Student: The target is the head completion protein of Escherichia phage T5: MQIITAEDYRLYGGLKRPELESGVEVMITAANALITSLLGMDDADAVDQLITTKPTRKKYFLSSPSATSVTKMTINDKEIDPEQYKLYSDGVILLKFNPPEGYMDVEYTQGGFNPMPEDLKLAACMLVDHWHKQDYRQARTIGGETVTFNNTKSGIPEHIRTIIEVYRRV

The starting minibinder is: SRRRVYVFPNDDGRRFLVYQEEDDDGNYYIYIDYDRNGRYDYLVYIYWKGDELYLEIYDLRRQ

Backbone model:
């Protein structure tokens, strides 16, 4: 589940920079994955590839019956307007048109939030910021070059845990 | 241990893969495949020390 984007983090920090350091982007990815796990959610964005054939069909099934929203659909790499299809509760997609023959790629969420709660986004930003501000280096070579990390101040602050606990699934 | 697979968007709209494994001690191994080429670009190791999580990043592109 993508809780925050790089843009969300840039806005949180009040930074007017067009790009982030690569280490920060990795921390954002890690925060999104970790918080999803701490929420007790198994979901992330998923991608299915389906085959459109003749005779034309409008009803398609995702591999996940727990899909909650479609974030993007393409047919033969052409993006389809969200108003031209509908997702039903059992992972069933109904197209409102006759598709061309080819491949349909469906990007979707499973059991996530829509919209993403603002306090959960804040918690993710605060976690990344907590890690980023602790710019300690402990060199460890894997394949010749080392990525910097901080191992002494990287915990989850109590107020971040409190927010995560509000949204935890049982 | 528990394994999860995530698909995240890049800033440019491309998708990348994240593989997460939780060990029996509650530590996390997060492998990131930004290029979707089946080779990991980064490993993020997250471990508990008391009630705090610590983070280590390993750059795997230079093997």
């Amino acid at each position: 589940m993508q809780i925050i984007t790089a843009e969300d983090y840039r806005l949180y920090g009040g930074l007017k920079r067009p790009e982030l350091e690569s280490g920060v982007e990795v921390m954002i990815t890690a925060a999104n994955a970790l918080i999803t796990s701490l929420l007790g959610m198994d979901d992330a964005d998923a991608v299915d590839q389906l085959i459109t054939t003749k005779p034309t069909r409008k009803k398609y099934f995702l591999s996940s019956p727990s899909a909650t929203s479609v974030t993007k659909m393409t047919i033969n790499d052409k993006e389809i307007d969200p108003e031209q299809y509908k997702l039903y509760s059992d992972g069933v997609i109904l197209l409102k048109f006759n598709p061309p023959e080819g491949y349909m790629d469906v990007e979707y969420t499973q059991g996530g939030f829509n919209p993403m709660p603002e306090d959960l986004k804040l918690a993710a930003c605060m976690l990344v910021d907590h890690w980023h501000k602790q710019d300690y280096r402990q060199a460890r070579t894997i394949g010749g070059e080392t990525v910097t990390f901080n191992n002494t101040k990287s915990g989850i602050p109590e107020h971040i845990r409190t927010i995560i606990e509000v949204y935890r699934r049982v | 241990s528990r394994r999860r697979v995530y698909v995240f968007p890049n800033d440019d709209g491309r998708r990348f893969l994240v593989y997460q494994e939780e060990d029996d001690d509650g530590n996390y191994y997060i492998y990131i495949d930004y290029d979707r080429n089946g080779r990991y670009d980064y490993l993020v190791y997250i471990y508990w020390k008391g009630d705090e999580l610590y983070l280590e990043i390993y750059d795997l592109r230079r093997q």

Tutor: Every structure and outcome here is a computed prediction, not a laboratory measurement.

Student: The first step swaps binder residues Phe8→His, Arg15→Tyr, Asp51→Trp and Tyr54→Thr. On the target, Phe8 touches Met1, Gln2, Thr29 and Asn32, Arg15 pairs with Glu107, Asp51's backbone hydrogen-bonds to Arg161, and Tyr54 grazes Asn151. What happens?

Tutor: Predicted affinity decreases, so the start remains the working design. His8 hydrogen-bonds to target Glu25 and Tyr15 meets target Val47, probably poor compensation for broad packing and a salt bridge.

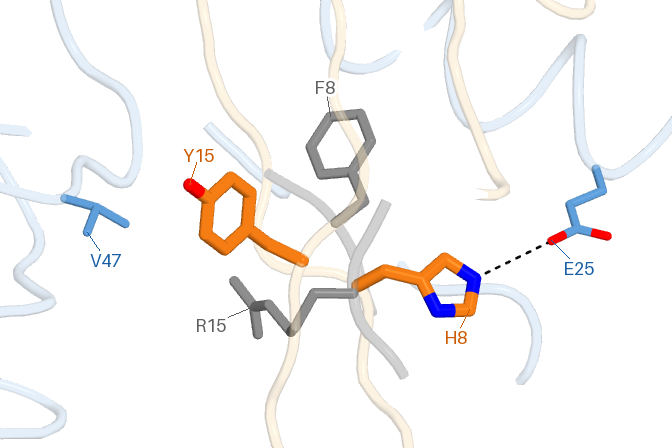
Phe8→His and Arg15→Tyr near target Glu25 and Val47 (blue), with old side chains (gray) overlaid on the new pose (new side chains orange). Each close-up shows one of several predicted models, with close polar atoms joined by dashes; the description keeps to bonds found in a majority of the models.

Student: What about Tyr6→Phe, Pro9→Glu, Lys49→Glu and Leu53→Met? Tyr6 rests on target Ala33 and Thr36, Pro9 on Gln2, and Leu53 on Leu34 and Ile156. Lys49 has no steady partner.

Tutor: Predicted affinity is far higher, and this becomes the working design. Phe6 keeps the same partners, Glu9's backbone bonds to target Gln2, and Met53 reaches target Trp131, Gly155 and Ile156. Flexible methionine may suit that nonpolar patch, though no swap is isolated.

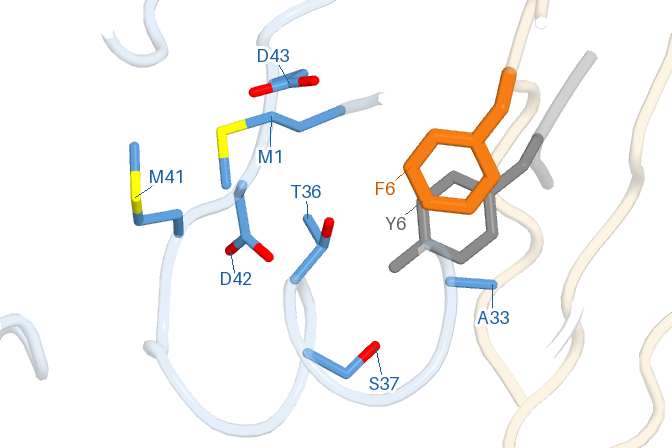
Tyr6→Phe beside target Ala33 and Thr36.

Student: And Asn10→Asp, Asp11→Ala, Gln20→Met and Met53→Leu? Asn10 is free, Asp11 pairs with target Arg10, Gln20 hydrogen-bonds to target Ser37, and Met53 occupies that patch.

Tutor: Predicted affinity holds steady, so nothing is kept. Met20 lies against target Ala33 and Ser37, while Leu53 misses Trp131. New salt bridges from binder Arg15 may offset the losses.

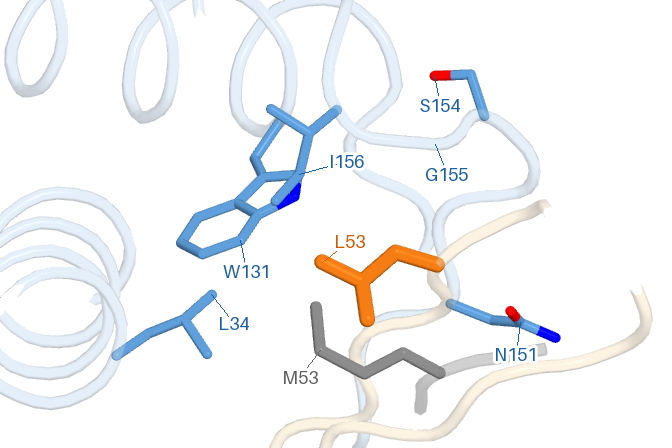
Met53→Leu near target Trp131, Gly155 and Ile156.

Student: Next come Phe8→Leu, Glu9→Lys, Asp11→Ala and Arg62→Asn. The old residues meet target Met1, Gln2, Arg10 and, faintly, Glu145, respectively.

Tutor: The working design stays, as predicted binding is similar. Leu8 retains target Gln2, Thr29 and Asn32. Lys9 keeps the backbone bond, which may explain why reversing its charge is tolerated.

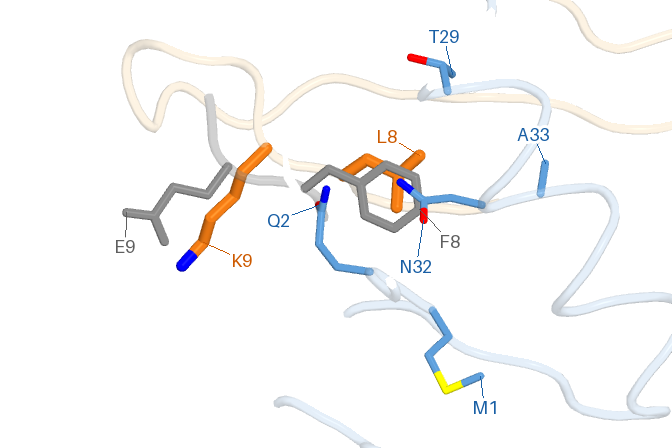
Phe8→Leu and Glu9→Lys near target Gln2 and Thr29.

Student: How about Arg4→Lys, Phe6→Val, Tyr28→His and Met53→His? Their target partners include Asp42, Ala33, Leu34 and Trp131, in that order.

Tutor: These are predicted to impair binding severely and are dropped. Lys4 loses the Asp42 salt bridge, Val6 hardly reaches the target, and His53 leaves Trp131, though His28 retains Leu34. Smaller or more polar side chains probably cover these surfaces poorly.

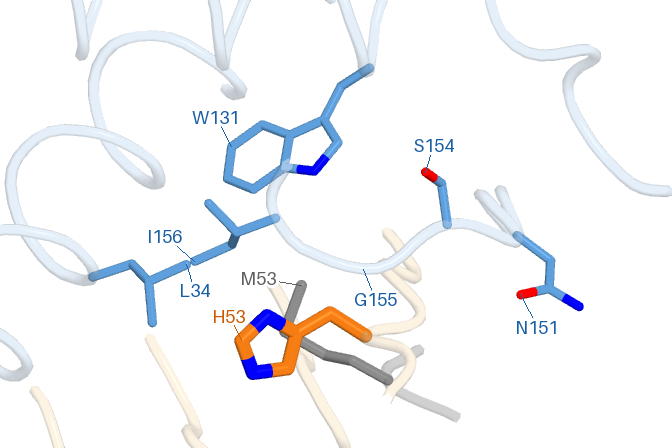
Met53→His near target Trp131, Ser154 and Ile156.

Student: Suppose Glu9→Lys, Asp11→Ala and Met53→Leu, at target Gln2, Arg10 and Trp131, join Tyr54→Glu? Tyr54 only skims target Phe149 and Asn151.

Tutor: Predicted affinity is lower, so none carries forward. Glu54 meets target Lys153 and Ser154, while Leu53 trades packing for a backbone bond to target Gly155. The first three swaps were tolerated earlier, suggesting Glu54 or the combination is responsible.

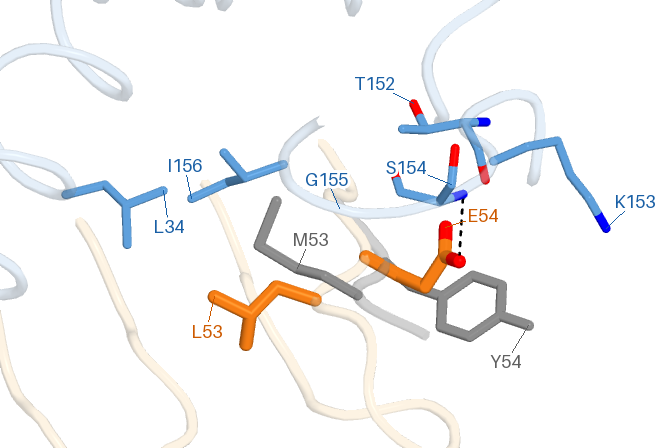
Met53→Leu and Tyr54→Glu near target Lys153 and Gly155, with the old binder overlaid on the new pose.

Student: What of Phe6→His, Val44→Tyr, Tyr54→Ser and Leu55→Trp? On the target, Phe6 covers Ala33, Val44 touches Ala30, Tyr54 grazes Phe149, and Leu55 contacts Trp131 and Phe149.

Tutor: There is little predicted change, and the working design stands. Tyr44 and Trp55 both touch target Trp131, and Ser54 hydrogen-bonds to target Asn150. Looser packing by His6 may cancel those gains.

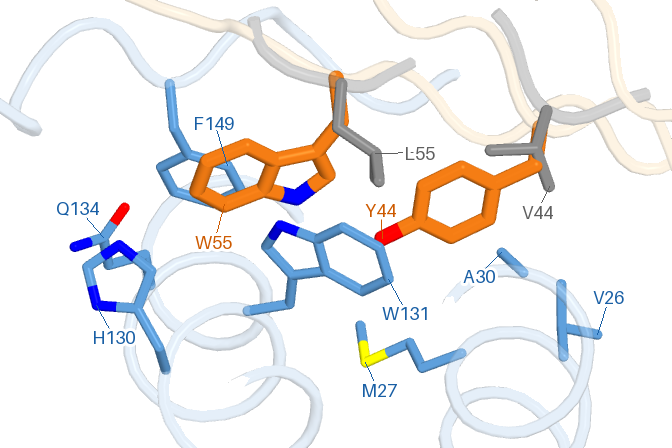
Leu55→Trp and Val44→Tyr around target Ala30 and Trp131.

Student: Then Phe8→Leu, Gln20→Leu and Leu55→Ile, at contacts with target Met1, Ser37 and Trp131?

Tutor: Predicted affinity is about level, so they are set aside. Leu20 covers target Ala33 and Ser37, Ile55 retains Trp131, and Leu8 loses Met1 and Asn32. These nonpolar replacements seem to preserve enough packing.

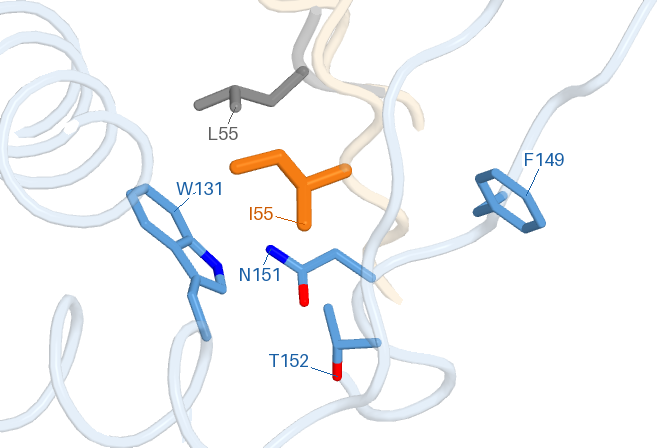
Leu55→Ile near target Trp131 and Asn151.

Student: And Phe8→Arg, Arg15→Pro and Leu55→Val? The old residues lie against target Thr29, Pro82 and Trp131, among others.

Tutor: Predicted affinity decreases sharply, and the swaps are discarded. The binder cannot be placed reliably, so contacts offer no explanation. Charge at a packing site or proline within a strand could be disruptive.

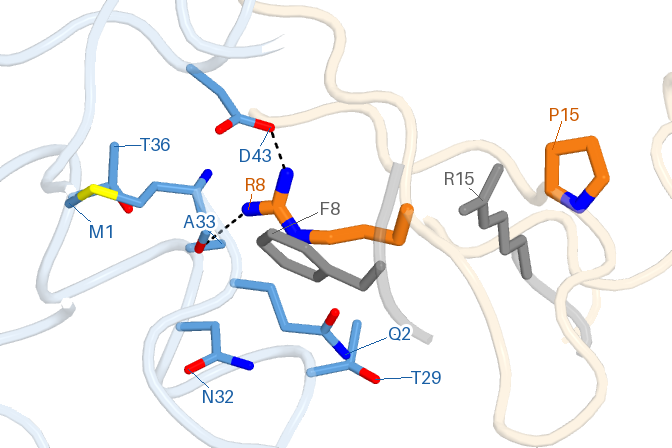
Phe8→Arg and Arg15→Pro, with target Met1, Gln2 and Thr29.

Student: What follows from Gln20→Leu, Asp35→Glu, Trp48→Phe and Leu55→Ile? Gln20 meets target Ala33 and Ser37, and Leu55 meets Trp131 and Phe149. The others lack steady partners.

Tutor: This step is predicted to improve binding and gives a new working design. Leu20 and Ile55 retain target Ala33, Ser37 and Trp131, Glu35 stays free, and Phe48 reaches target Ile156. Leu20 and Ile55 brought no gain alongside Leu8, so the smaller ring fitting at 48 is a plausible contributor.

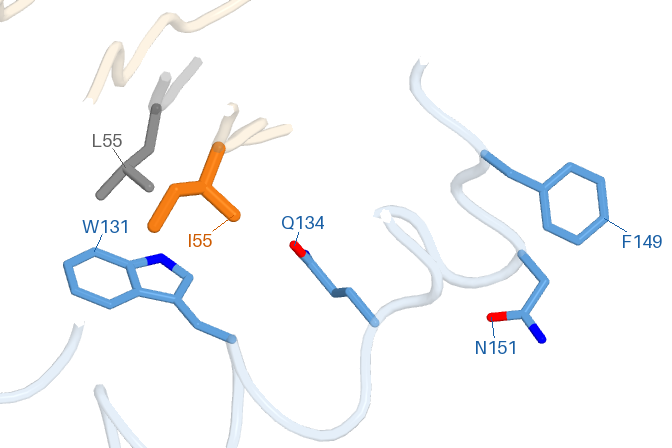
Leu55→Ile beside target Trp131 and Phe149.

Student: Now Glu9→Lys, Tyr40→Pro and Asp51→Gly? Glu9's backbone bonds to target Gln2, Tyr40 is free, and Asp51 brushes target Ser154 and Gly155.

Tutor: Predicted binding hardly moves, and nothing is adopted. All three positions keep their roles, probably because their side chains contribute little.

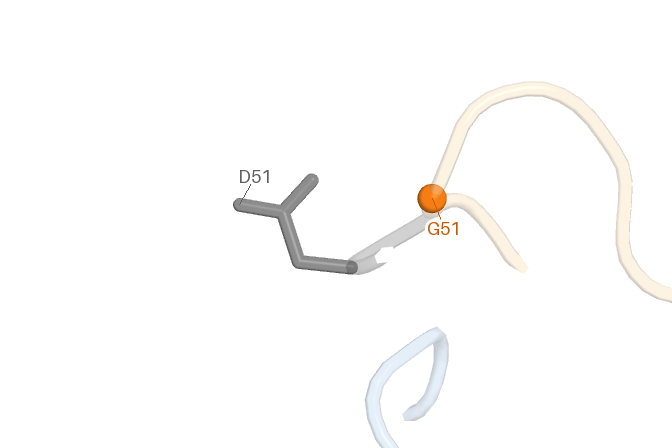
Asp51→Gly, with no target residue close enough to draw.

Student: Consider Arg4→Ile, Phe8→Tyr, Tyr34→Lys and Met53→Phe. On the target, Arg4 bonds to Met41's backbone, Phe8 covers the Thr29 patch, Tyr34 grazes Val26, and Met53 sits against Leu127 and Trp131.

Tutor: With predicted affinity lower, the working design stays. Ile4 loses that bond and touches target Asp42, Lys34 is free, and Tyr8 and Phe53 keep their partners. The pose shifts and binder Phe48 leaves target Ile156, which may contribute.

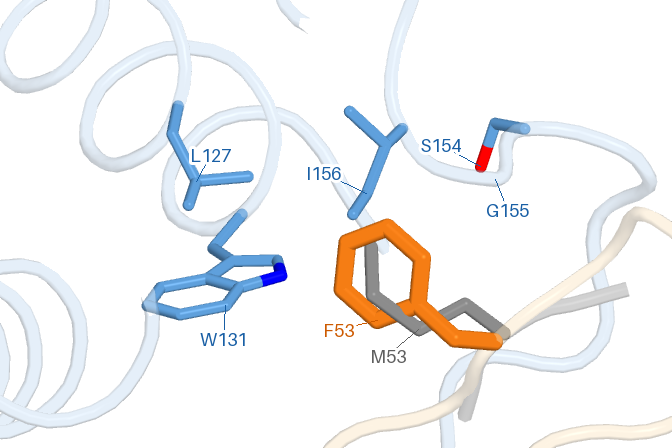
Met53→Phe near target Leu127 and Trp131, with the old binder overlaid on the new pose.

Student: How do Glu9→Pro, Asp11→Ala and Glu56→Arg fare? Glu9 bonds to target Gln2, Asp11 pairs with target Arg10, and Glu56 has no steady partner.

Tutor: Predicted affinity increases slightly, and all three enter the working design. Pro9 rests on target Gln2, Ala11 is free, and Arg56 forms a salt bridge with target Glu145. Complementary charge probably helps, although that swap is not tested alone.

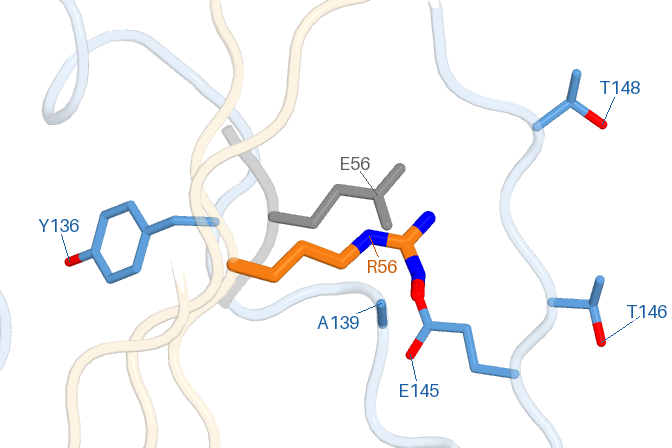
Glu56→Arg near target Tyr136 and Glu145.

Student: And Phe8→Leu, Asn10→Asp and Gly50→Asp? Only Phe8 steadily touches the target, around Met1 and Thr29.

Tutor: They leave predicted affinity much the same and are not kept. Leu8 holds target Met1, Gln2 and Thr29, apparently enough despite losing Asn32 and Ala33. Neither aspartate finds a partner.

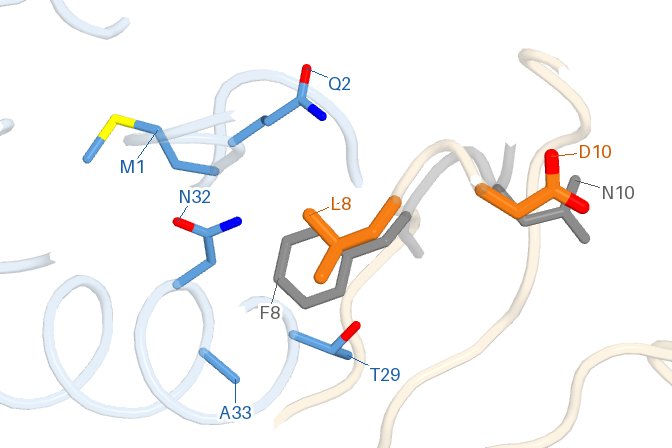
Phe8→Leu and Asn10→Asp, with target Met1, Gln2 and Thr29.

Student: What about Tyr34→Phe, Tyr45→Phe, Tyr47→Ile and Ile57→Leu? The tyrosines make little or no contact, while Ile57 touches target Val26, Met27 and Tyr136.

Tutor: No clear change in binding is predicted, so the working design remains. Phe45 and Ile47 reach target Val147, and Leu57 retains Val26 and Tyr136. Backbone bonds lost by binder Met53 may balance the added packing.

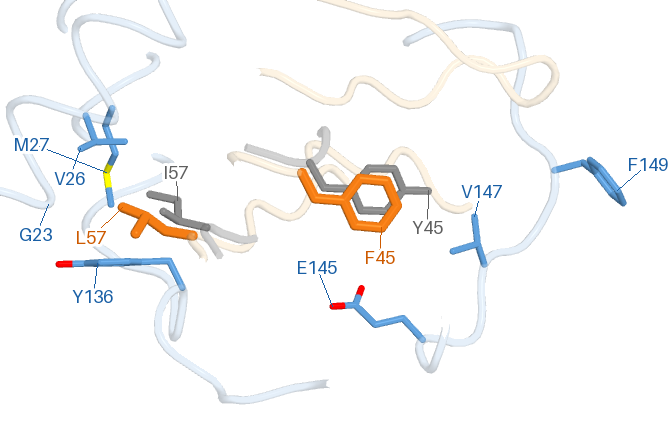
Ile57→Leu and Tyr45→Phe near target Val26, Tyr136 and Val147.

Student: Next are Phe6→Ile, Leu20→Gln, Ile46→Phe and Arg56→Ile. Phe6 and Leu20 share target Ala33, Ile46 touches target Trp131, and Arg56 pairs with target Glu145.

Tutor: Predicted affinity is far lower, and the set is dropped. No dependable pose emerges to show why. Losing a ring and a salt bridge, or crowding Trp131, are possibilities.

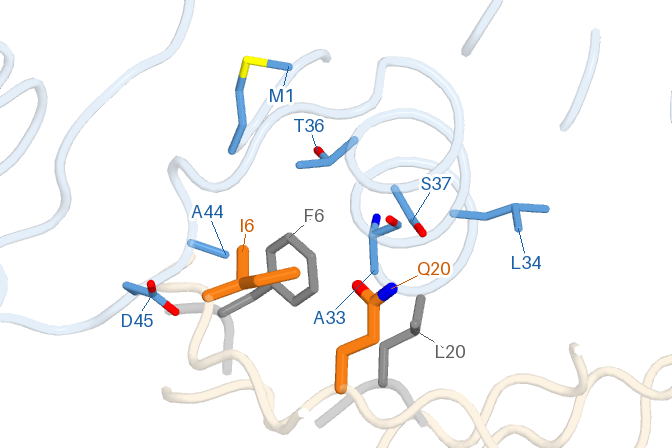
Phe6→Ile and Leu20→Gln, with target Ala33, Thr36 and Ser37.

Student: And Arg4→His, Asp51→Gln, Ile55→Val and Gln63→Val? Arg4 meets target Ser37 and Met41, Asp51 bonds to target Ser154, Ile55 touches target Trp131, and Gln63 is free.

Tutor: Predicted binding is essentially unchanged, so none is retained. His4 makes only glancing contact, but Gln51 and Val55 preserve their predecessors' interactions, which probably suffices.

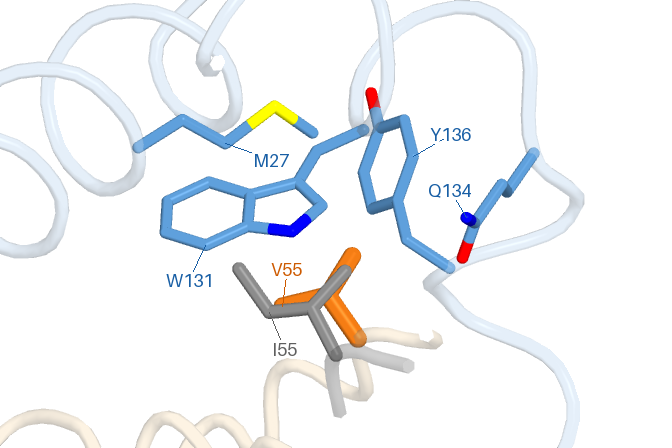
Ile55→Val near target Trp131 and Gln134.

Student: Which design is best overall?

Tutor: The working design that gained Pro9, Ala11 and Arg56, whose predicted affinity is far higher than the start's: SRRRVFVFPNADGRRFLVYLEEDDDGNYYIYIDYERNGRYDYLVYIYFEGDEMYIRIYDLRRQ

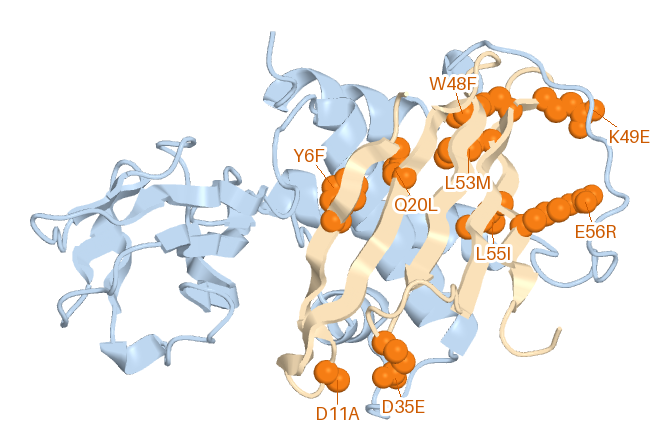
The final complex, with the target pale blue, the binder pale orange and side chains differing from the start as orange spheres.

Student: What does this target want from a binder?

Tutor: The predictions favor nonpolar strand faces against its helices. Binder Phe6, Phe8 and Leu20 cover the target's surface from Thr29 to Ser37, with leucine tolerated at 8. Binder Ile46, Phe48, Met53 and Ile55 gather around target Trp131 and Ile156, while Ile57 packs and pairs backbones with target Tyr136. Around that core, the predictions favor complementary charges, such as binder Arg56 facing target Glu145 and binder Glu22 facing target Lys153.

They disfavor sets that put valine or isoleucine at binder position 6, histidine or arginine at 8, proline at 15, or histidine at 53. Because the swaps come in groups, each individual preference remains an inference.